A glycine, with no side chain to cover it, sits in the middle of the helix that runs through this site, with hydrophobic residues and glutamates around it. The target is bacterial 6,7-dimethyl-8-ribityllumazine synthase, an enzyme of riboflavin biosynthesis, and the binder is a 94-residue minibinder. None of these binders has been made or assayed, so all structures and binding effects are predictions.

Target sequence: MARYENILELEPNLNGEDLSIGIVMSRFNIEASEGLLGACVEELMKQGVDAGNVVLVSVPGALEIPLALQKMALTDQFDALIALGAVIRGETYHFEIVSEQSTNGVSTVQLDTGIPIANGILTTNTDDQALARMSQKGAEAARVAIEMANLQRTLDEMEQ

Starting binder: GLEERLAEVAQELLDEIIEEFLAADPDEVTVLVRYREIPDPDDPDQTYRITVTLGRDEDGPGPYDFTVYIIAINNNTGQLVLIGSFPLTEEDLQ

Modelled complex:
Amino acid sequence: MARYENILELEPNLNGEDLSIGIVMSRFNIEASEGLLGACVEELMKQGVDAGNVVLVSVPGALEIPLALQKMALTDQFDALIALGAVIRGETYHFEIVSEQSTNGVSTVQLDTGIPIANGILTTNTDDQALARMSQKGAEAARVAIEMANLQRTLDEMEQ
Amino acid sequence: GLEERLAEVAQELLDEIIEEFLAADPDEVTVLVRYREIPDPDDPDQTYRITVTLGRDEDGPGPYDFTVYIIAINNNTGQLVLIGSFPLTEEDLQ
Repeated sequence: MARYENILELEPNLNGEDLSIGIVMSRFNIEASEGLLGACVEELMKQGVDAGNVVLVSVPGALEIPLALQKMALTDQFDALIALGAVIRGETYHFEIVSEQSTNGVSTVQLDTGIPIANGILTTNTDDQALARMSQKGAEAARVAIEMANLQRTLDEMEQ
Repeated sequence: GLEERLAEVAQELLDEIIEEFLAADPDEVTVLVRYREIPDPDDPDQTYRITVTLGRDEDGPGPYDFTVYIIAINNNTGQLVLIGSFPLTEEDLQ
């Protein structure tokens, strides 16, 4: 949708047909992660991604997500990846370390490999905050992955 | 075959979740999860994980603010092989 007559705007594209999606899910807060996953996969299907084009990998915790993402990206089988998990603040300093290092790792893999990665790792102060947002945030991660995969294809075509 | 077995297990897990949901205070439930792993009846080296999740979804279309998610994964490859989602309804609670 162009808002200005003399400026080209690329439209968001949520068409998931023919996209291959990889998901890495943390098991550490399994209830939140499963809620995120359900909503995420439901949204992928709604946007036209075939179930046979989706691969799920699970890892023990958020700190293990970046390595799994890197391995999946290096297969060149995926148009986009999605990270799902929940990191909940406790009374120790482990929350800040886990939150920062998992997020930094996801960003590093995305930029190093050039594969779009939707970061759906929730960082909240309480379990209830994560659980209250899991449906919305899971679906948002799916839409981010689809939009970014499609954007990358469009930008690659402009380089021709 | 495998698809029928996966659907049968998914229904058993959903029945268990519904029983747990009915025994709970609905205002205090946010998510209920059950899963089971089964072998492929035709290939004993392949296993599948079926997960049924009942999650609070206040913006969903159902009368109870919950959505059911059913996901089956080939544990050896990670590929999705069965999926369903639907709002929790009065028919489900019978």

The binder lays its β-sheet across the target helix carrying E34, G38, E42 and M45. One flank reaches target L131 and M134, while on the other a binder loop pairs with the target strand at V54 and L56. Each variant is compared with the parent sequence, the best design up to that point.

The first variant is V33N+I71Y. Binder V33 rests against target E34, and I71 against L37 and V41. Introducing the pair sharply lowers predicted affinity. N33 hydrogen-bonds to the backbone of target E31, and Y71 to E34, but Y71 leaves V41. The new polar bonds may not repay the cost of shedding water and losing hydrophobic contact.

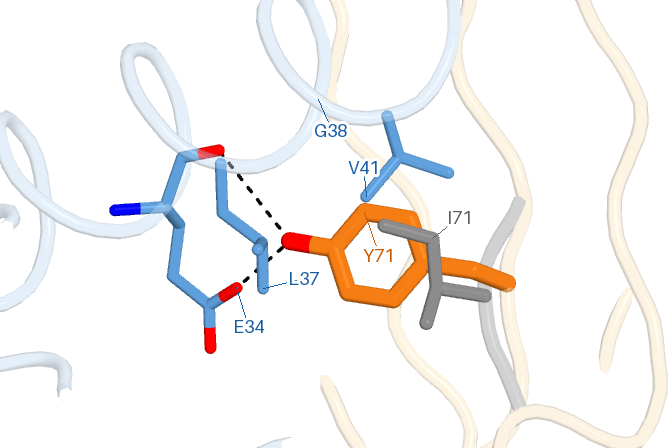
I71Y near target E34, L37, G38 and V41, with the old side chain gray, the new one orange and target residues blue. Only one of the repeated predictions is pictured each time, with dashes for its possible hydrogen bonds; the text counts only contacts that most of the models share.

In G78W+S85K, the binder's loop glycine makes a backbone hydrogen bond with target L56, and S85 hydrogen-bonds to E42. Bearing these substitutions, the binder is predicted to bind far less strongly. No reliable complex emerges. Lysine ought to suit a glutamate, so a loop that needs glycine's flexibility is a plausible suspect, though neither change is tested alone.

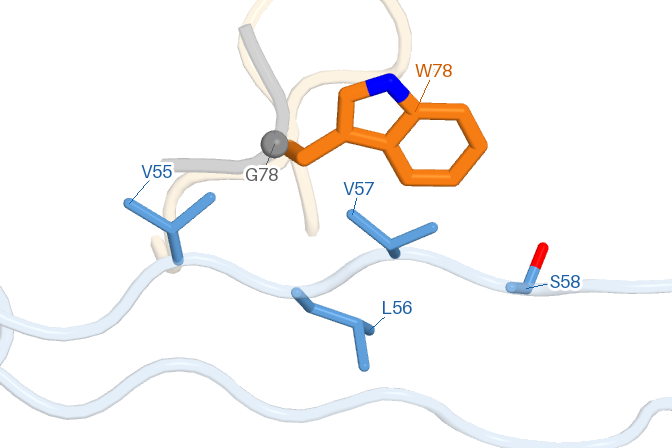
G78W beside target V55, L56, V57 and S58.

T67V+I83E changes a threonine that grazes target E42 and an isoleucine lying on V41 and M45. With both in place, the modelled binder falls far behind the parent sequence. Its placement becomes uncertain, probably because a carboxylate is costly to bury against valine and methionine.

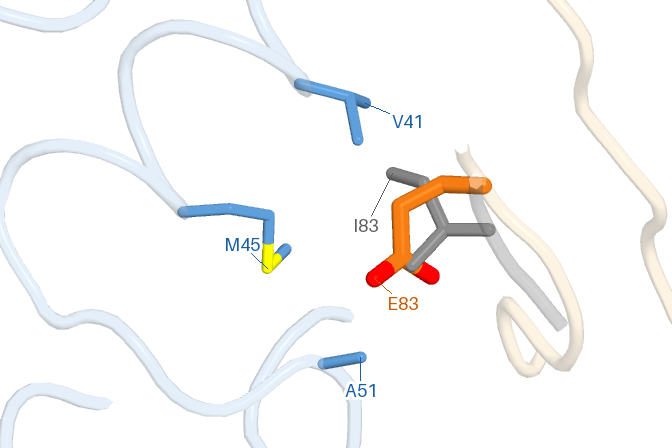
I83E with target V41, M45 and A51.

L80I alters a loop residue that touches target A51 and V54 and shares backbone hydrogen bonding with V54. Introducing it greatly reduces predicted affinity. I80 touches V41 and V54, but the backbone pairing there is gone, as are the bonds from binder Q79 to target G52 and from binder R56 to target S135. Branching closer to the backbone seems to push the loop out of position.

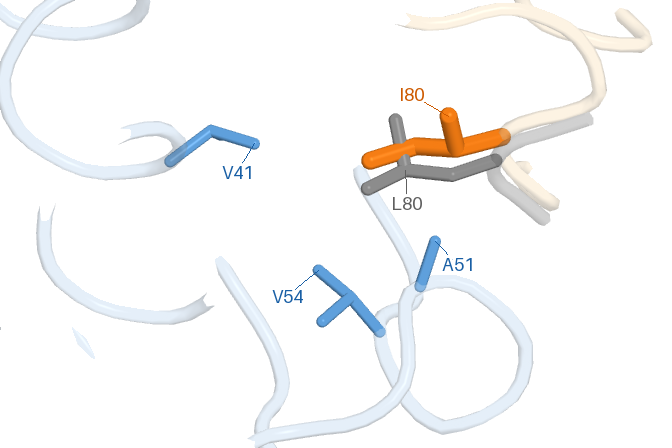
L80I among target V41, A51 and V54.

I83F acts on the binder strand that covers target V41 and M45. Bearing it, the binder is expected to bind more strongly. F83 keeps both partners and adds E42, so the broad ring probably covers this face of the helix better. That appears to outweigh a few losses, including binder I71's contact with target V41 and binder R56's bond to target S135. I83F joins the parent sequence.

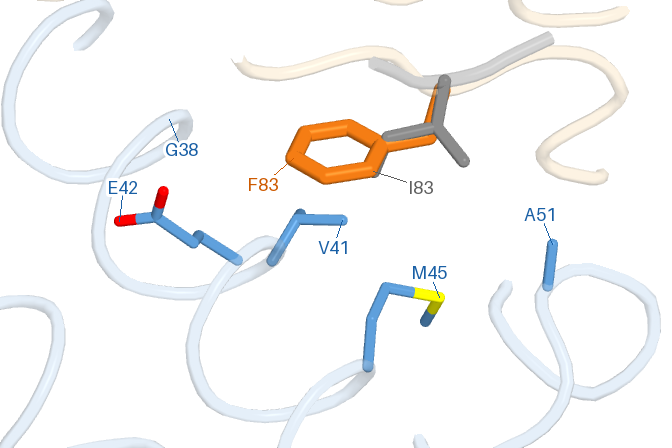
I83F with target G38, V41, E42, M45 and A51.

D65A removes a binder charge that has no lasting contact with the target. With it in place, the binder roughly matches the parent sequence in the predictions. The alanine is equally uninvolved, as you might expect away from the interface, and it is not kept.

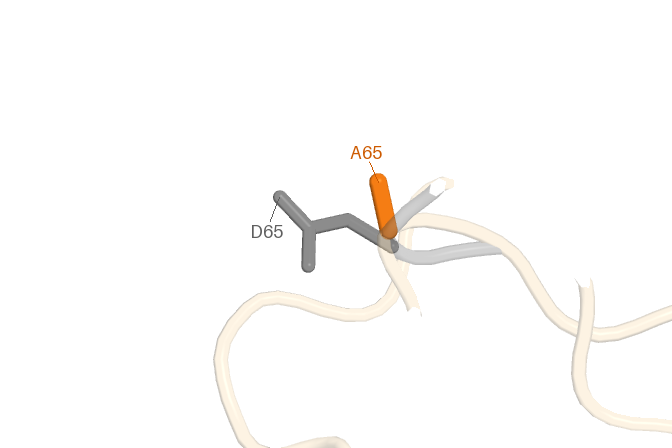
D65A, with no target residue near enough to draw.

In V31H+Q79S, binder V31 sits against target E31 and M134, and Q79 bonds to the backbone of G52. Introducing the pair lowers computed affinity by a wide margin. H31 hydrogen-bonds to target E31 and reaches L131, but S79 loses the G52 bond, and binder T30 leaves L131. Serine may be too short, or histidine too polar for its hydrophobic neighbors.

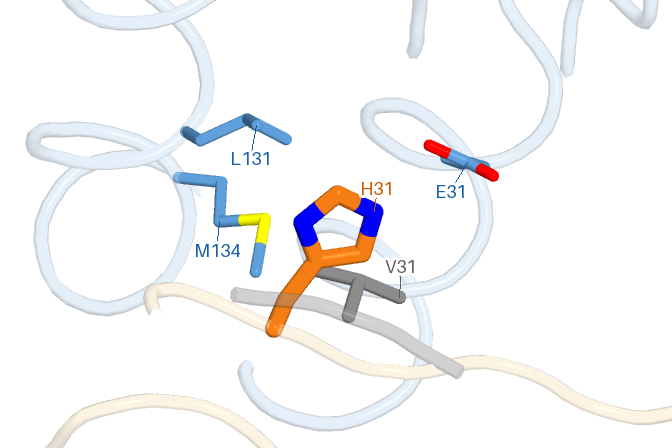
V31H with target E31, L131 and M134.

T53Y+I73Y replaces binder residues touching target E34 and L56, respectively. Bearing both tyrosines, the binder is predicted to bind less strongly. Y53 spreads across target E34, G35 and M134, and Y73 stays on L56. Meanwhile binder V31 loses M134, and Y69 and S85 no longer lie against E42, suggesting that the added bulk displaces existing contacts.

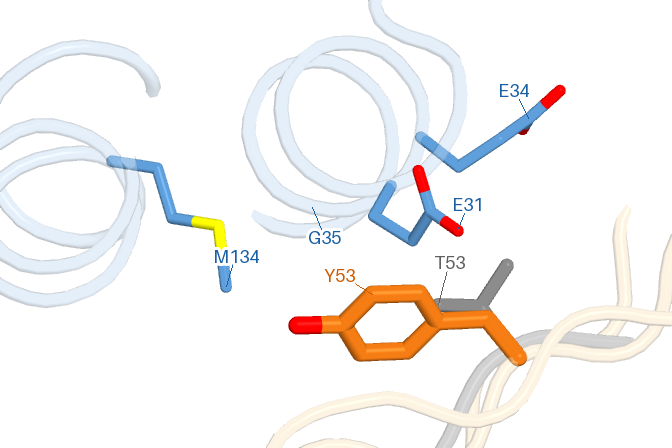
T53Y with target E31, E34, G35 and M134.

D57E+Y69F involves an aspartate that now only brushes target S135 and a tyrosine covering G38, A39 and E42. With these in place, predicted binding is about level with the parent sequence, which stays. F69 covers the same residues, so the ring probably matters more than its hydroxyl. Binder E57 comes near the like charge of target E42, which could mask a small gain.

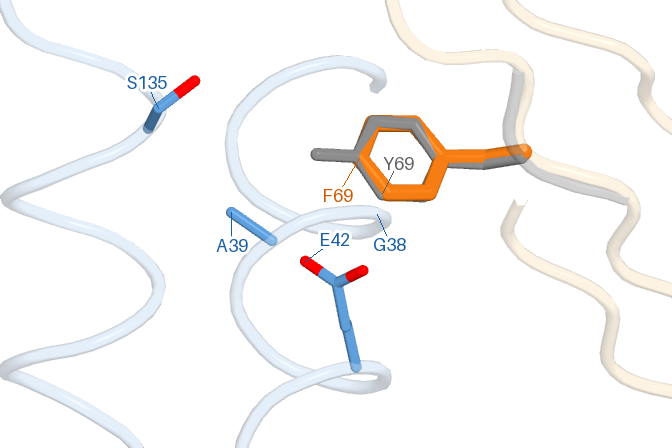
Y69F over target G38, A39 and E42, with S135 nearby.

T51A+Y69W changes that same tyrosine, along with a threonine at the fringe of target E34. Introducing them lowers predicted affinity. A51 of the binder remains marginal, while W69 covers target G38 and A39 and hydrogen-bonds to E42. The contacts don't explain the drop, though the larger ring may fit less well.

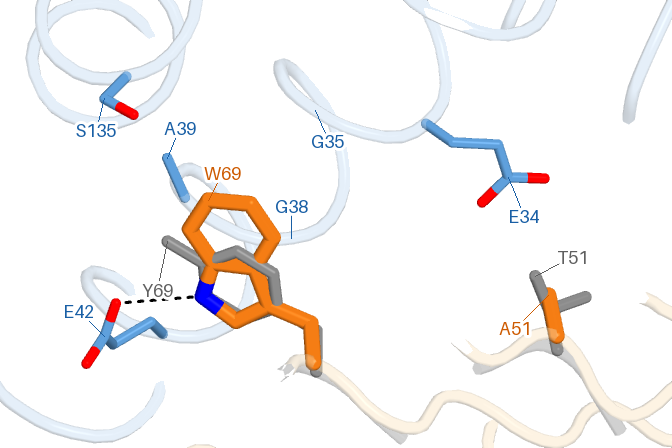
Y69W and T51A with target E34, G35, G38, A39, E42 and S135.

V31G strips away the binder side chain lying against target E31 and M134. Bearing it, the binder is expected to bind much more weakly. The glycine loses M134 and only skims E31 and L131. This likely leaves a gap beside the hydrophobic patch, and glycine also tends to destabilize a β-strand.

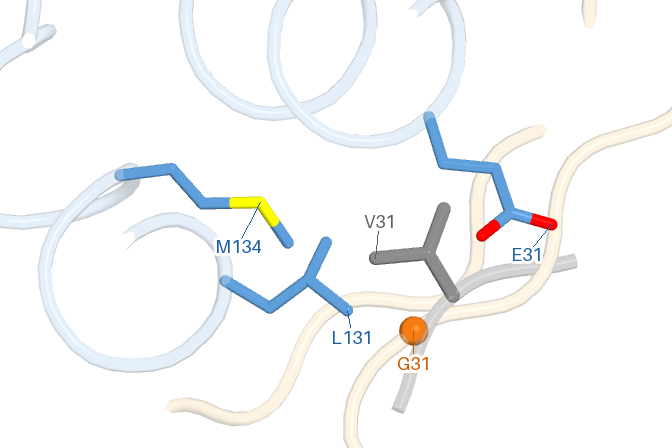
V31G with target E31, L131 and M134.

I71M+L80Y alters the binder's contact with target L37 and its loop anchor at A51 and V54. With both in place, the binder badly underperforms the parent sequence in the calculations. There is no trustworthy arrangement to inspect. Since even isoleucine is poorly tolerated at 80, tyrosine may well disturb the loop, although M71 could contribute.

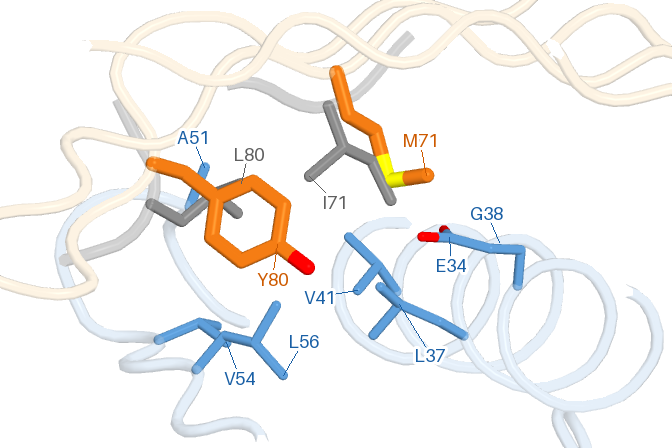
L80Y and I71M with target E34, L37, G38, V41, A51, V54 and L56.

I73T+F83I shrinks the binder residue on target L56 and reverts the one on V41, E42 and M45. Introducing the pair lowers modelled affinity. T73 still touches L56, while I83 gives up E42. The reversion could be enough to explain this, given the earlier comparison at 83, so the threonine's effect is unclear.

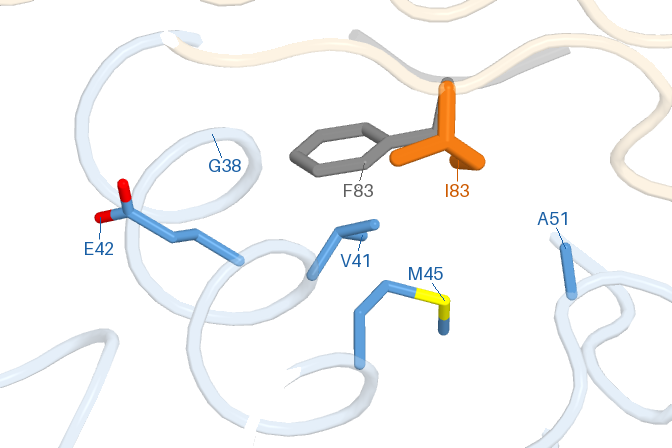
F83I with target G38, V41, E42, M45 and A51.

T53K+I71R puts positive charges where the binder touches target E34 and L37. Bearing them, the binder is predicted to bind far less strongly and has no well-defined position on the target. The nearby glutamate might seem inviting, but burying arginine against leucine probably costs more than any attraction returns.

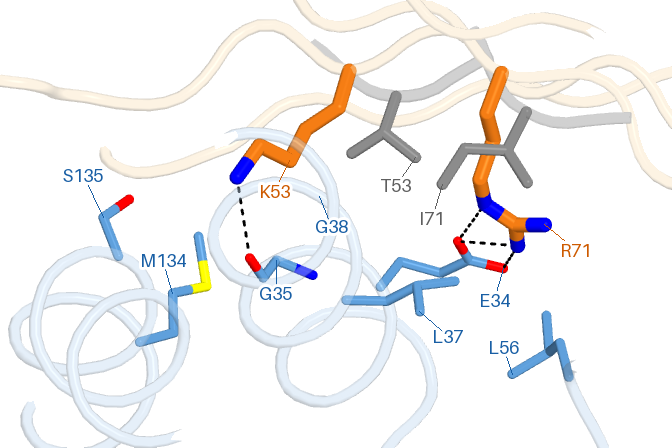
T53K and I71R with target E34, G35, L37, G38, L56, M134 and S135.

V31Y enlarges the binder residue on target E31 and M134. With it in place, the binder trails the parent sequence in predicted binding. Y31 adds target L131 and hydrogen-bonds to the backbone of G35, yet binder T30 loses L131 and T53 loses E34. The ring seems to win its contacts by crowding its neighbors.

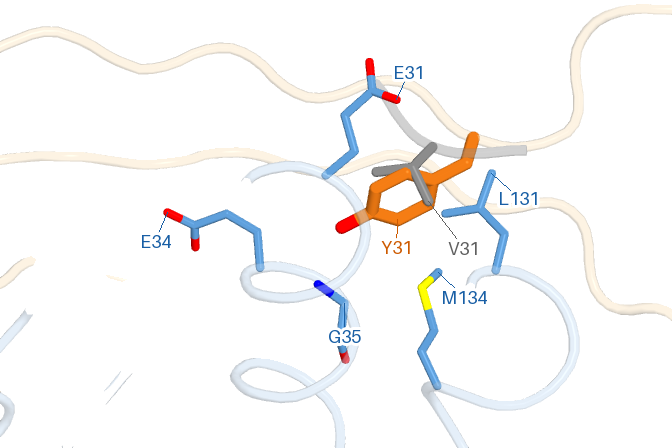
V31Y with target E31, E34, G35, L131 and M134.

In G55F+Y69I, the binder glycine is just within reach of target M134, and the tyrosine spans G38, A39 and E42. Introducing both cuts predicted affinity steeply. F55 makes only glancing contact with M134 and S135, and I69 loses A39. Isoleucine may be a poor substitute for a flat ring here, or phenylalanine may be too large for position 55.

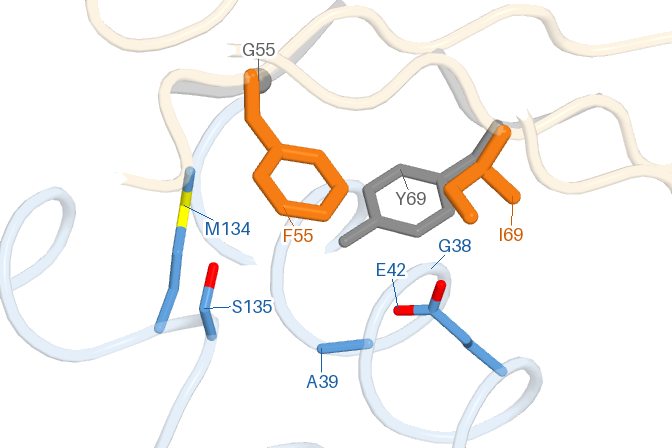
Y69I and G55F with target G38, A39, E42, M134 and S135.

I73E+F83L changes the binder side chains on target L56 and on V41, E42 and M45. Bearing the pair, the binder is expected to bind much less strongly. The model cannot place it with any certainty. A charge against L56 and a smaller cover over the helix are both plausible causes.

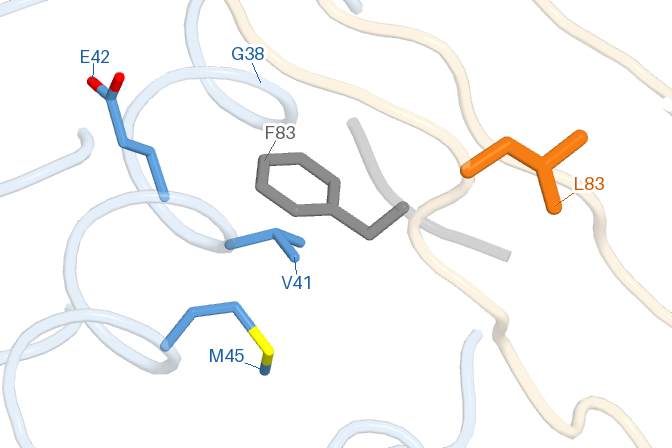
F83L, laid onto the earlier design's pose, with target G38, V41, E42 and M45.

V31I+G55V changes the binder valine on target E31 and M134 and the glycine at the edge of M134. With both in place, the binder outperforms the parent sequence in predicted binding. I31 adds L131, and binder V55 settles against M134, though T53 loses target E34. Both new residues suit a β-strand and probably fill space without crowding it. They are carried forward together, with their separate shares unknown.

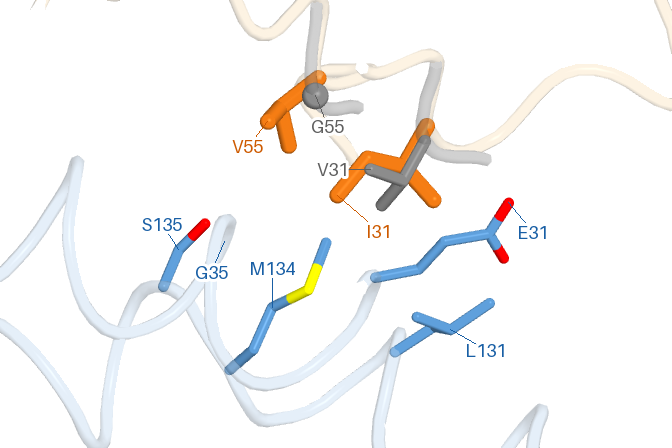
V31I and G55V with target E31, G35, L131, M134 and S135.

The best design overall is therefore V31I+G55V+I83F, predicted to bind far better than the starting binder and with a confidently modelled interface.

Final binder: GLEERLAEVAQELLDEIIEEFLAADPDEVTILVRYREIPDPDDPDQTYRITVTLVRDEDGPGPYDFTVYIIAINNNTGQLVLFGSFPLTEEDLQ

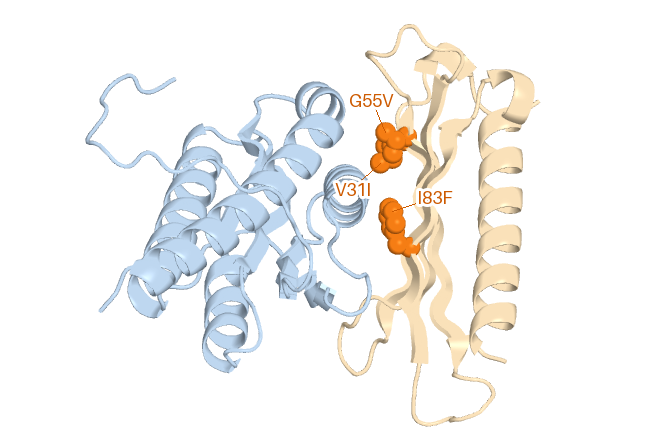
The whole final complex, with the target pale blue, the binder pale orange and side chains that differ from the start as orange spheres.

For this target, the predictions favor closely fitted hydrophobic side chains across the binder's sheet. That means phenylalanine at 83 over target V41, E42 and M45, and tyrosine or phenylalanine at 69 over G38 and A39. Modest branched residues, I31 and V55, suit the target's L131 and M134 patch, while binder I71 and I73 cover L37 and L56. The binder loop of G78, Q79 and L80 is best left intact to bond with the target backbone. Polar contacts remain at the glutamates, with binder R49 meeting E34 and S85 meeting E42.

The predictions argue against glycine or tyrosine at binder position 31 and isoleucine at 80. On the weaker evidence of paired substitutions, they also disfavor charges at 71, 73 and 83 and bulky residues at 53, 55 and 78. Extra hydrogen bonds count for little in these models when they come at the expense of the existing fit.